# Shaping a minibinder against a Methylibium esterase

The surface this binder covered was a largely nonpolar one: an exposed strand, with helices on either side. It belonged to an esterase/lipase from an unclassified Methylibium, possibly just one domain of the enzyme.

Target sequence: MSLGAMVALAWAHAQPRELAAAVLINTSLRPFGAFHQRLRPSQYATLLRLALSDADAAEWERSILAMTSRRCFEEAEHDALLGAWTAWRRECPVSRANALRQLLAAARFRAPPLRPPVPLLVLASARDALVDPHCSRRLAQAWALPIAEHPTAGHDLPLDDGPWVAQQVERFVCTSKAL

Starting binder, 65 residues: SMKEFYKSLKKILKKAYGTSSVQFDKDGSSFVVLFFDSEDAKERYEKYAKANGVPIPKPMPEFLN

Folding the sequences together gives this model.
Amino acid sequence: MSLGAMVALAWAHAQPRELAAAVLINTSLRPFGAFHQRLRPSQYATLLRLALSDADAAEWERSILAMTSRRCFEEAEHDALLGAWTAWRRECPVSRANALRQLLAAARFRAPPLRPPVPLLVLASARDALVDPHCSRRLAQAWALPIAEHPTAGHDLPLDDGPWVAQQVERFVCTSKAL
Amino acid sequence: SMKEFYKSLKKILKKAYGTSSVQFDKDGSSFVVLFFDSEDAKERYEKYAKANGVPIPKPMPEFLN
């Protein structure tokens, strides 16, 4: 879901001097991509189960990790990651009502008609199981933004290949400064 | 690790923009990295984002060290 991206783009449009740059990672916004591209049907059953069940924080985080990562974790790393995410969710819960409110807002938001006047980079994952990379390609095409695509990472691109993300950001900021 | 990822981003942005603050939404609701010129600018965004229903990210735990 792209609520944070929509809020960030609204801020960039309203207060462009407050941002040096922004990077949009696997973003889904209207009109860039159909609904089934902004939320892939392969994940509908899992999302519906999470929305309707009494899944505990650990089950929530395990399901999110499975939907969003393509990385192979060693057992100890996997357990530590889920433990930390579960603890964080228990400290900072998002109610089902608030999660629904965020989803409905995201489903209704359109990207602004003009690109925000801040430096923007688009990163996409070709194997994103949650958001079709077509969404990012259309966004980048419409606003003439630089885009880089990771061939194998999942939706959580910084988790799956943080060094690759840092490399793309470095290339972007070096190029932007030269302009 | 995510700690090393944030460290790398801050280093790149300090070199490129002088002093920069980074925000990364870690709850999976979005994956946006925002680069600010100052901690004050970051704090103003965080207040705006919280008012619009986006959780303020906590400092990333060191769970992937």

Nothing here was measured; every structure and every effect on binding was a computed prediction. The binder's second strand paired with the target's strand, while its two helices lay against the flanks. Each trial was compared with the parent sequence, the best design up to that point. Edited residues are always the binder's, and the partners they touch are the target's.

## I12V/F24M/F35L

We began with three nonpolar contacts. I12 touched target A166 and E170, F24 touched P158, and strand residue F35 covered A21, V23 and V169. Were the binder to take on these edits, the predicted result would be essentially unchanged binding. V12 shifted toward V173, M24 let go, and L35 packed only on A21. Its backbone hydrogen bonds survived, and perhaps mattered more than the ring.

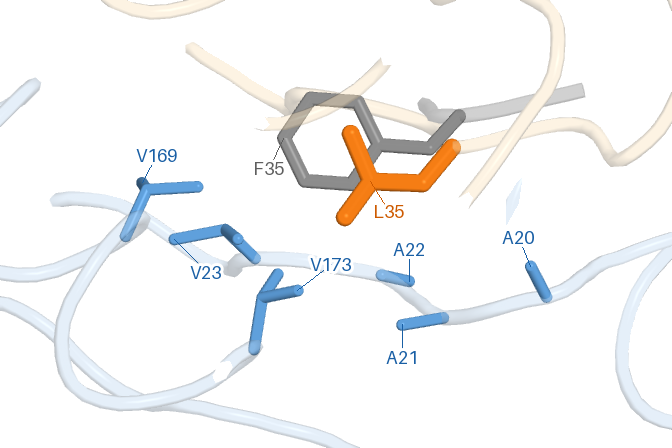
F35L beside target A21, V23 and V169, with the old side chain gray, the new one orange and target residues blue. Each close-up shows one of several predicted models, with close polar atoms joined by dashes; a bond that most other predictions lack is treated as absent in the text.

## F5V/R44I/F63V

F5 lay across target P158, G162 and V165, R44 packed on W11 and formed a salt bridge with E18, and F63 touched A84. Put simply, the edits made the modelled binder stick less tightly. V5 kept only G162, I44 kept only W11, and V63 hardly reached the target. Lost aromatic surface was a plausible cause, though no edit was isolated.

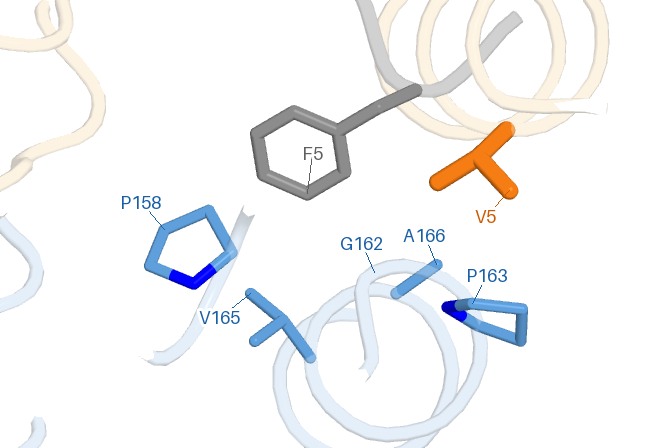
F5V near target P158, G162 and V165.

## F35G/R44L

Next, F35 gave up its side chain over target A21, V23 and V169, and R44 its charge beside E18. The predicted verdict: neutral, so the parent stayed. The binder shifted, G35 paired its backbone with E18, and L44 still touched W11. Neither ring nor salt bridge seemed indispensable, at least when the binder could resettle.

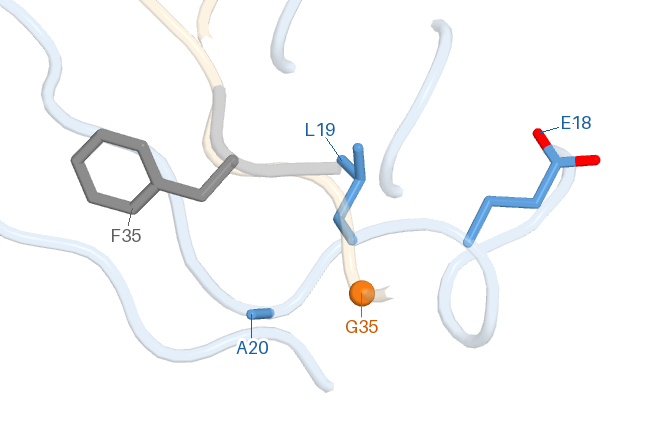
F35G near target E18, L19 and A20, with the old binder laid onto the new pose.

## F35I/Y48F/P55V

Alongside F35 on the strand, this trial changed Y48, which rested on target V7 and W11, and P55, which grazed Q102. With these edits, expected binding would be about the same. I35 kept the backbone pairing, F48 kept both partners, and V55 found no lasting contact. The tyrosine's hydroxyl apparently added little.

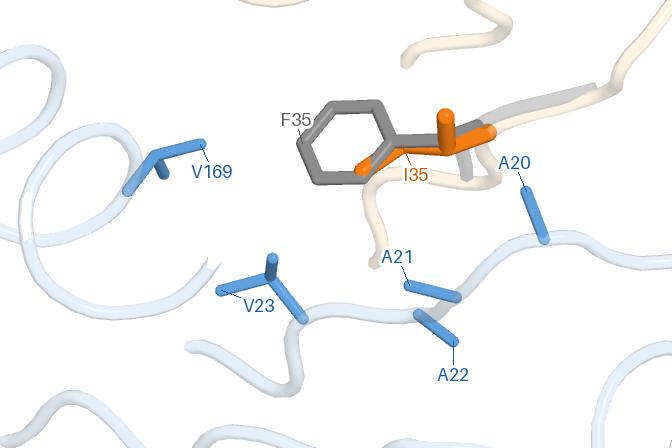
F35I beside target A20, A21, V23 and V169.

## M2K/Y45A/P55A

M2 packed on target P158, Y45 spanned V7, A8 and W11, and P55 brushed Q102. In short, the binder was predicted to hold less tightly. K2 put a positive charge near the target's R71, and A45 reached only W11, while A55 skimmed M1. Repulsion, lost packing or both could have been responsible.

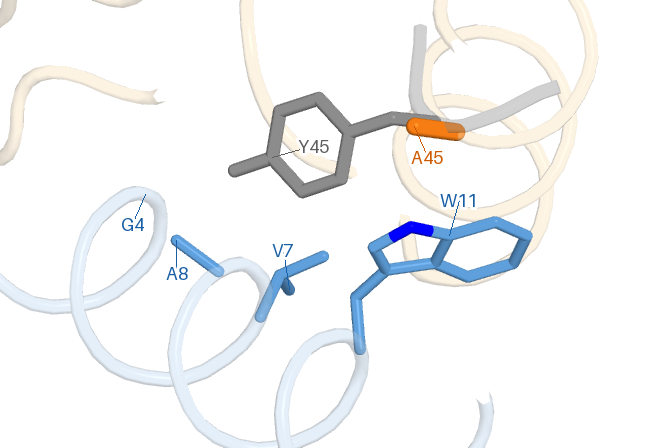
Y45A facing target V7, A8 and W11.

## A49L/P55V

Both residues sat at the margin, A49 just reaching target V7 and P55 just reaching Q102. The computed verdict was neutral. L49 now packed on V7 and V55 remained peripheral, but binder V54 lost target G4. The added bulk may simply have traded one contact for another.

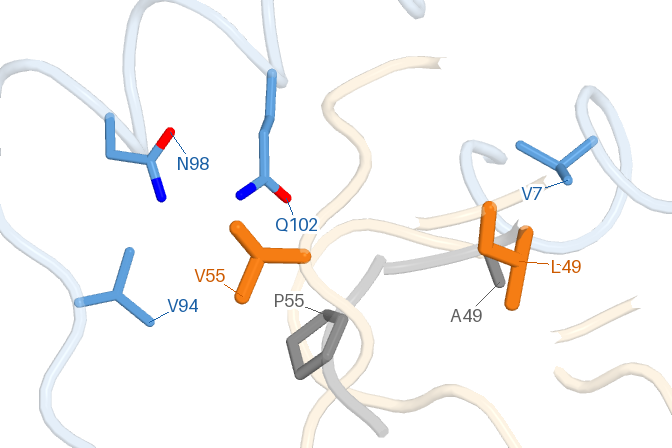
A49L and P55V near target V7, N98 and Q102.

## L34N/D37T/Y48F

On the strand, L34 touched target A8 and L19. Just beyond it, D37 grazed R17 and A20, while Y48 lay on V7 and W11. Taking on these edits would, by prediction, improve binding, and this became the parent sequence.

N34 kept L19, and F48 added A10. T37 packed on E18 and A20 and hydrogen-bonded to the backbone of E18. Extending the strand pairing while removing a negative charge beside a glutamate was an attractive explanation, but the three edits came together.

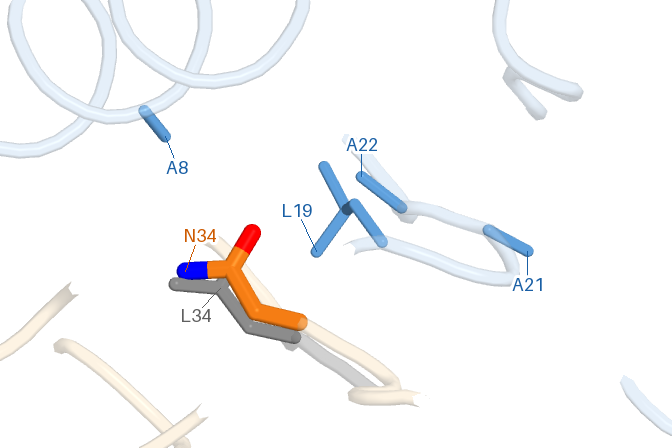
L34N beside target A8, L19 and A21.

## L9A/M60L

L9, in the first helix, touched target V169, and M60, in the tail, lay on W85 and W88. Put simply, the modelled grip weakened. Neither replacement held a steady contact, and binder I12 and A16 each lost a partner. Shorter side chains probably loosened the helix, the tail or both.

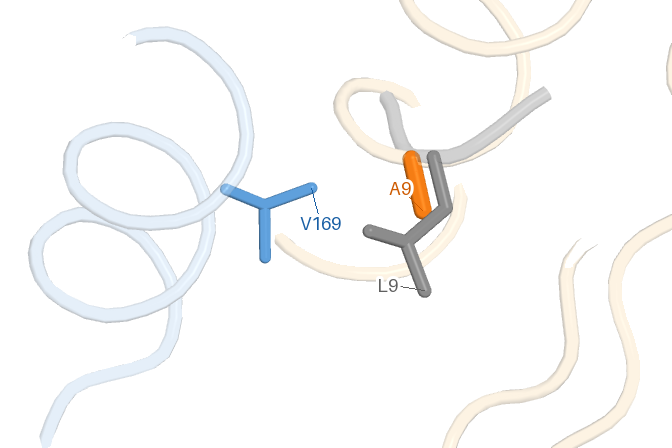
L9A opposite target V169.

## S30G/V33A/F35I

All three sat in the binder's second strand: S30 against target T27, V33 against V23, and F35 over A21, V23 and V169. The verdict from the prediction: neutral. G30 made only glancing contacts, but A33 and I35 preserved their backbone hydrogen bonds. That pairing, which needs no particular side chain, probably explained the tolerance.

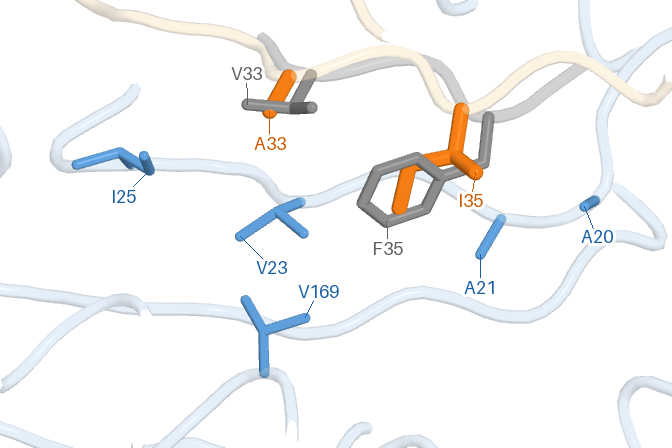
V33A and F35I along target A21, V23 and I25.

## L13A

L13 sat in the first helix with no lasting hold on the target. Were the binder to take on L13A alone, the predicted result would be better binding, so the edit was carried forward. A13 made no steady contact either, and binder L9 and S30 actually lost packing. The contacts did not explain the gain; the helix may have settled differently within the binder.

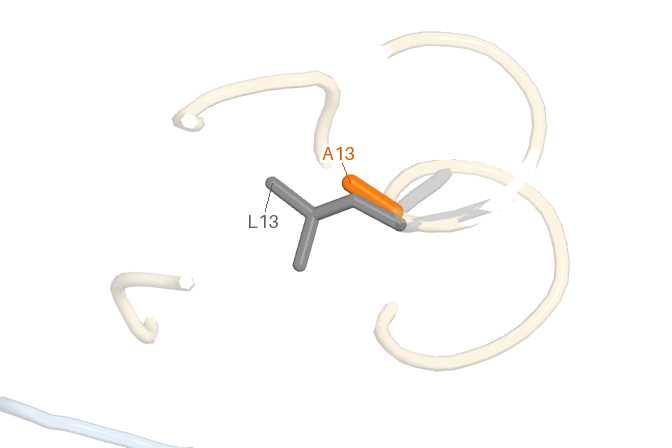
L13A, with no target residue close enough to draw.

## K15Y/F24L/R44I

K15 formed a salt bridge with target E170, F24 touched P158, and R44 engaged W11 and E18. Simply put, the binder was predicted to stick far less tightly. Y15 and L24 lost steady contact, and I44 only brushed W11. Losing salt bridges on both flanks at once may have been costly, since the one to E18 had earlier been given up without penalty.

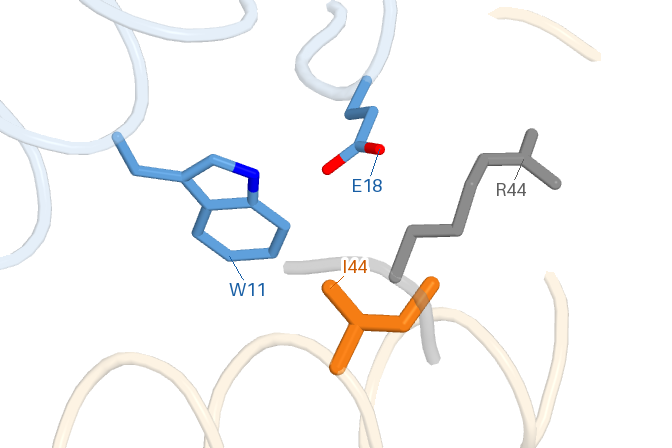
R44I beside target W11 and E18.

## A16F/N34H

A16 touched target V173 from the first helix, and N34 touched L19 from the strand. The computed verdict: neutral. F16 spread over E170, V173 and C174, and H34 added A8, though binder I12 lost A166. There seemed to be room for larger residues, but no reward for filling it.

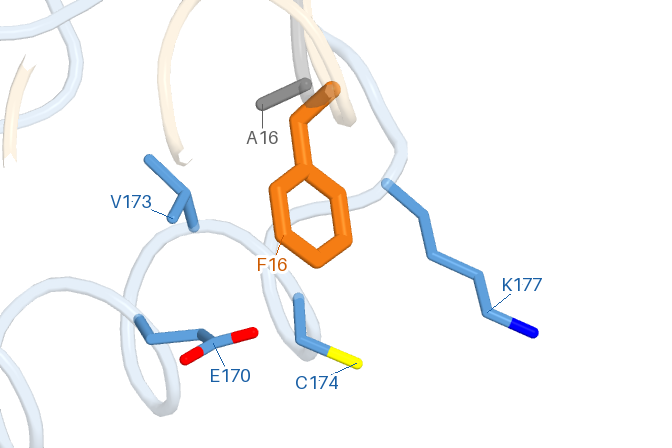
A16F against target E170, V173 and C174.

## S30R/F31L/F35W

S30 skimmed target T27 and its surroundings, F31 packed on I25, H155 and D156, and F35 covered A21, V169 and V173. These edits would bring a large loss of predicted binding. Yet R30 gained a salt bridge with D156, and L31 and W35 kept their backbone pairing. L31 did lose D156, and binder S29 released target M1. Losing the ring at 31 or adding bulk along the strand might have hurt, but the contacts gave no clear answer.

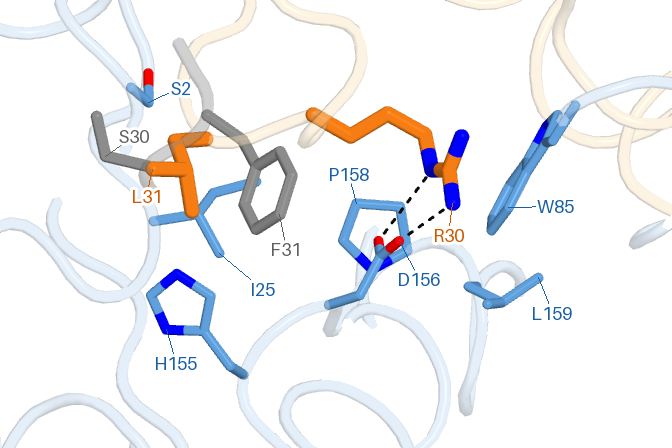
S30R and F31L near target I25, H155, D156 and P158.

## L9I/D25E/R44K

L9 now only grazed target V169, D25 grazed G4, and R44 held W11 and E18. In plain terms, the modelled binder stuck much as before. I9 packed on A166 and V169, E25 reached G4, and K44 kept the salt bridge. These conservative swaps preserved the chemistry, and their gains were perhaps offset as binder F24 lost P158 and F31 lost H155.

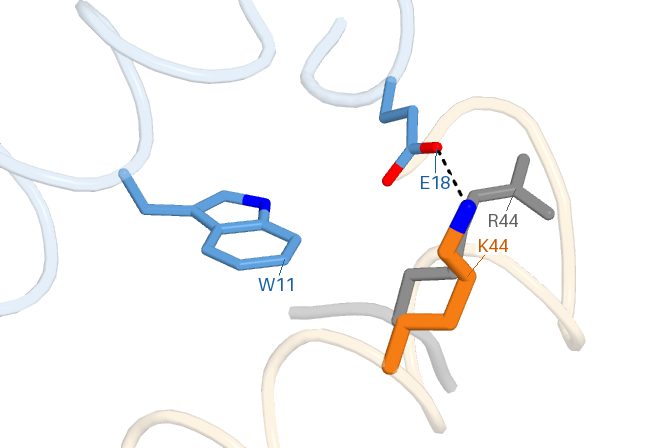
R44K beside target W11 and E18.

## S29A/F48M

S29, in a loop, hydrogen-bonded to the backbone of target M1 and S2, while F48 lay on V7 and W11. The predicted verdict was neutral. A29 lost those bonds but kept its backbone bond to H155, and M48 retained both partners. Position 48 seemed to need nonpolar bulk more than a ring.

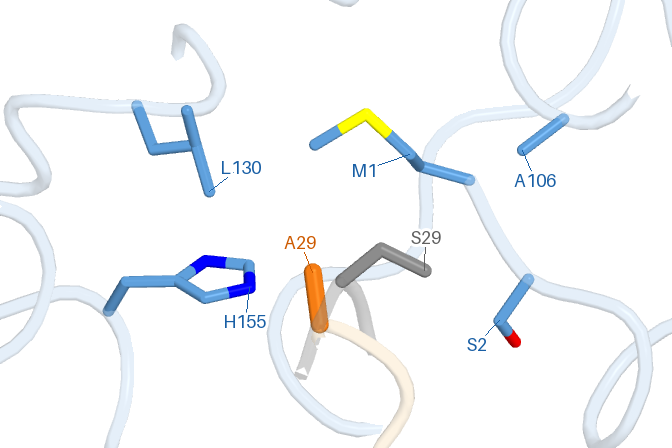
S29A near target M1, S2 and H155.

## D25Q/K50R

D25, in the first strand, was just within reach of target G4, and K50, in the second helix, had no steady partner. With this pair, the computed result would be improved binding, and it became the parent sequence. Q25 hydrogen-bonded to the backbone of G4, while R50 stayed free. Glutamine's amide can donate a hydrogen bond, which aspartate and the earlier glutamate normally cannot. That could explain the gain, though R50 may have contributed.

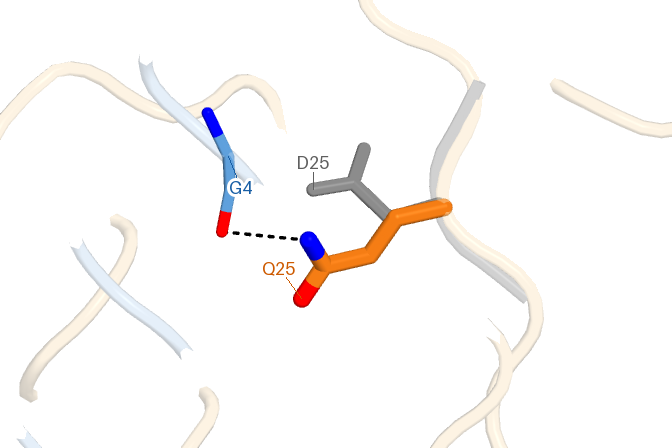
D25Q beside target G4.

## S8D/K15S/A16V

Along the first helix, S8 brushed target A166, K15 paired with E170, and A16 touched V173 and hydrogen-bonded through its backbone to K177. Put simply, predicted binding hardly moved. D8 packed on A166 and V16 added packing on K177, while S15 lost the salt bridge. That bridge was apparently expendable, or the new packing compensated.

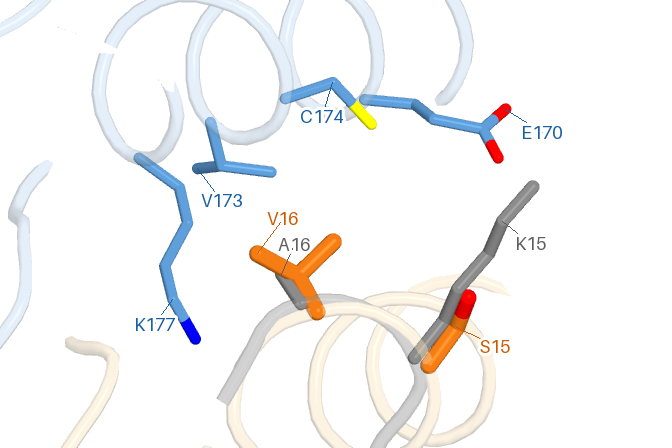
K15S and A16V near target E170, V173 and K177.

## T37N

T37 packed on target E18 and A20 and hydrogen-bonded to the backbone of E18. The computed verdict: neutral, and threonine stayed. N37 kept the backbone pairing with E18 and also bonded to the backbone of R17. Either small, uncharged polar residue seemed to suit this spot.

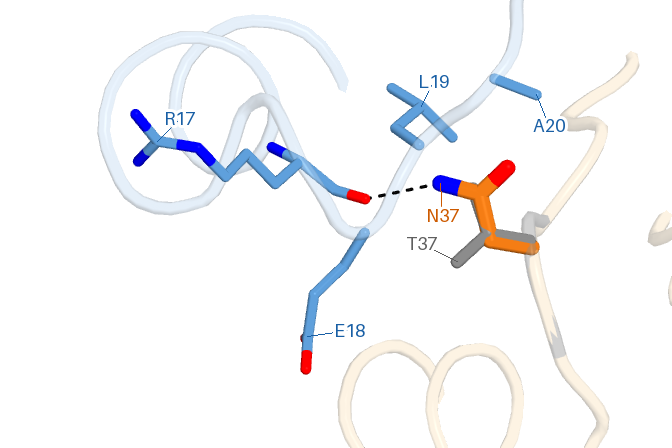
T37N beside target R17, E18 and A20.

## What this target wanted

The best design carried L13A/D25Q/L34N/D37T/Y48F/K50R. It was predicted to bind far better than the start, with a confidently modelled interface.

Final binder: SMKEFYKSLKKIAKKAYGTSSVQFQKDGSSFVVNFFTSEDAKERYEKFARANGVPIPKPMPEFLN

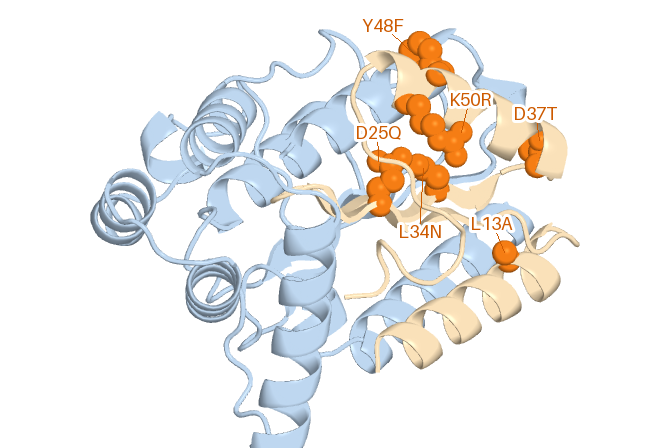
The final complex, with the target pale blue, the binder pale orange and side chains that differ from the start as orange spheres.

The predictions favored a continuous strand pairing, from binder 31, 33, 35 and 37 to target I25, V23, A21, A20 and E18. Position 35 tolerated smaller residues, 37 suited threonine or asparagine, and 25 suited a hydrogen-bond donor toward target G4. Away from the interface, alanine was favored over leucine at 13.

On the flanks, they favored nonpolar cover: binder M2 and F5 on target P158, I12 near V169, and Y45 with a bulky residue at 48 on V7 and W11. Positive residues at 15 and 44 complemented target E170 and E18, though each could be lost in some combinations.

What to avoid was inferred from grouped edits: shrinking binder F5, L9, F31 or Y45, placing a positive charge at 2, crowding the strand at 30 and 35, or dropping both flanking salt bridges together. Extra contacts at the margins did not reliably improve predicted binding.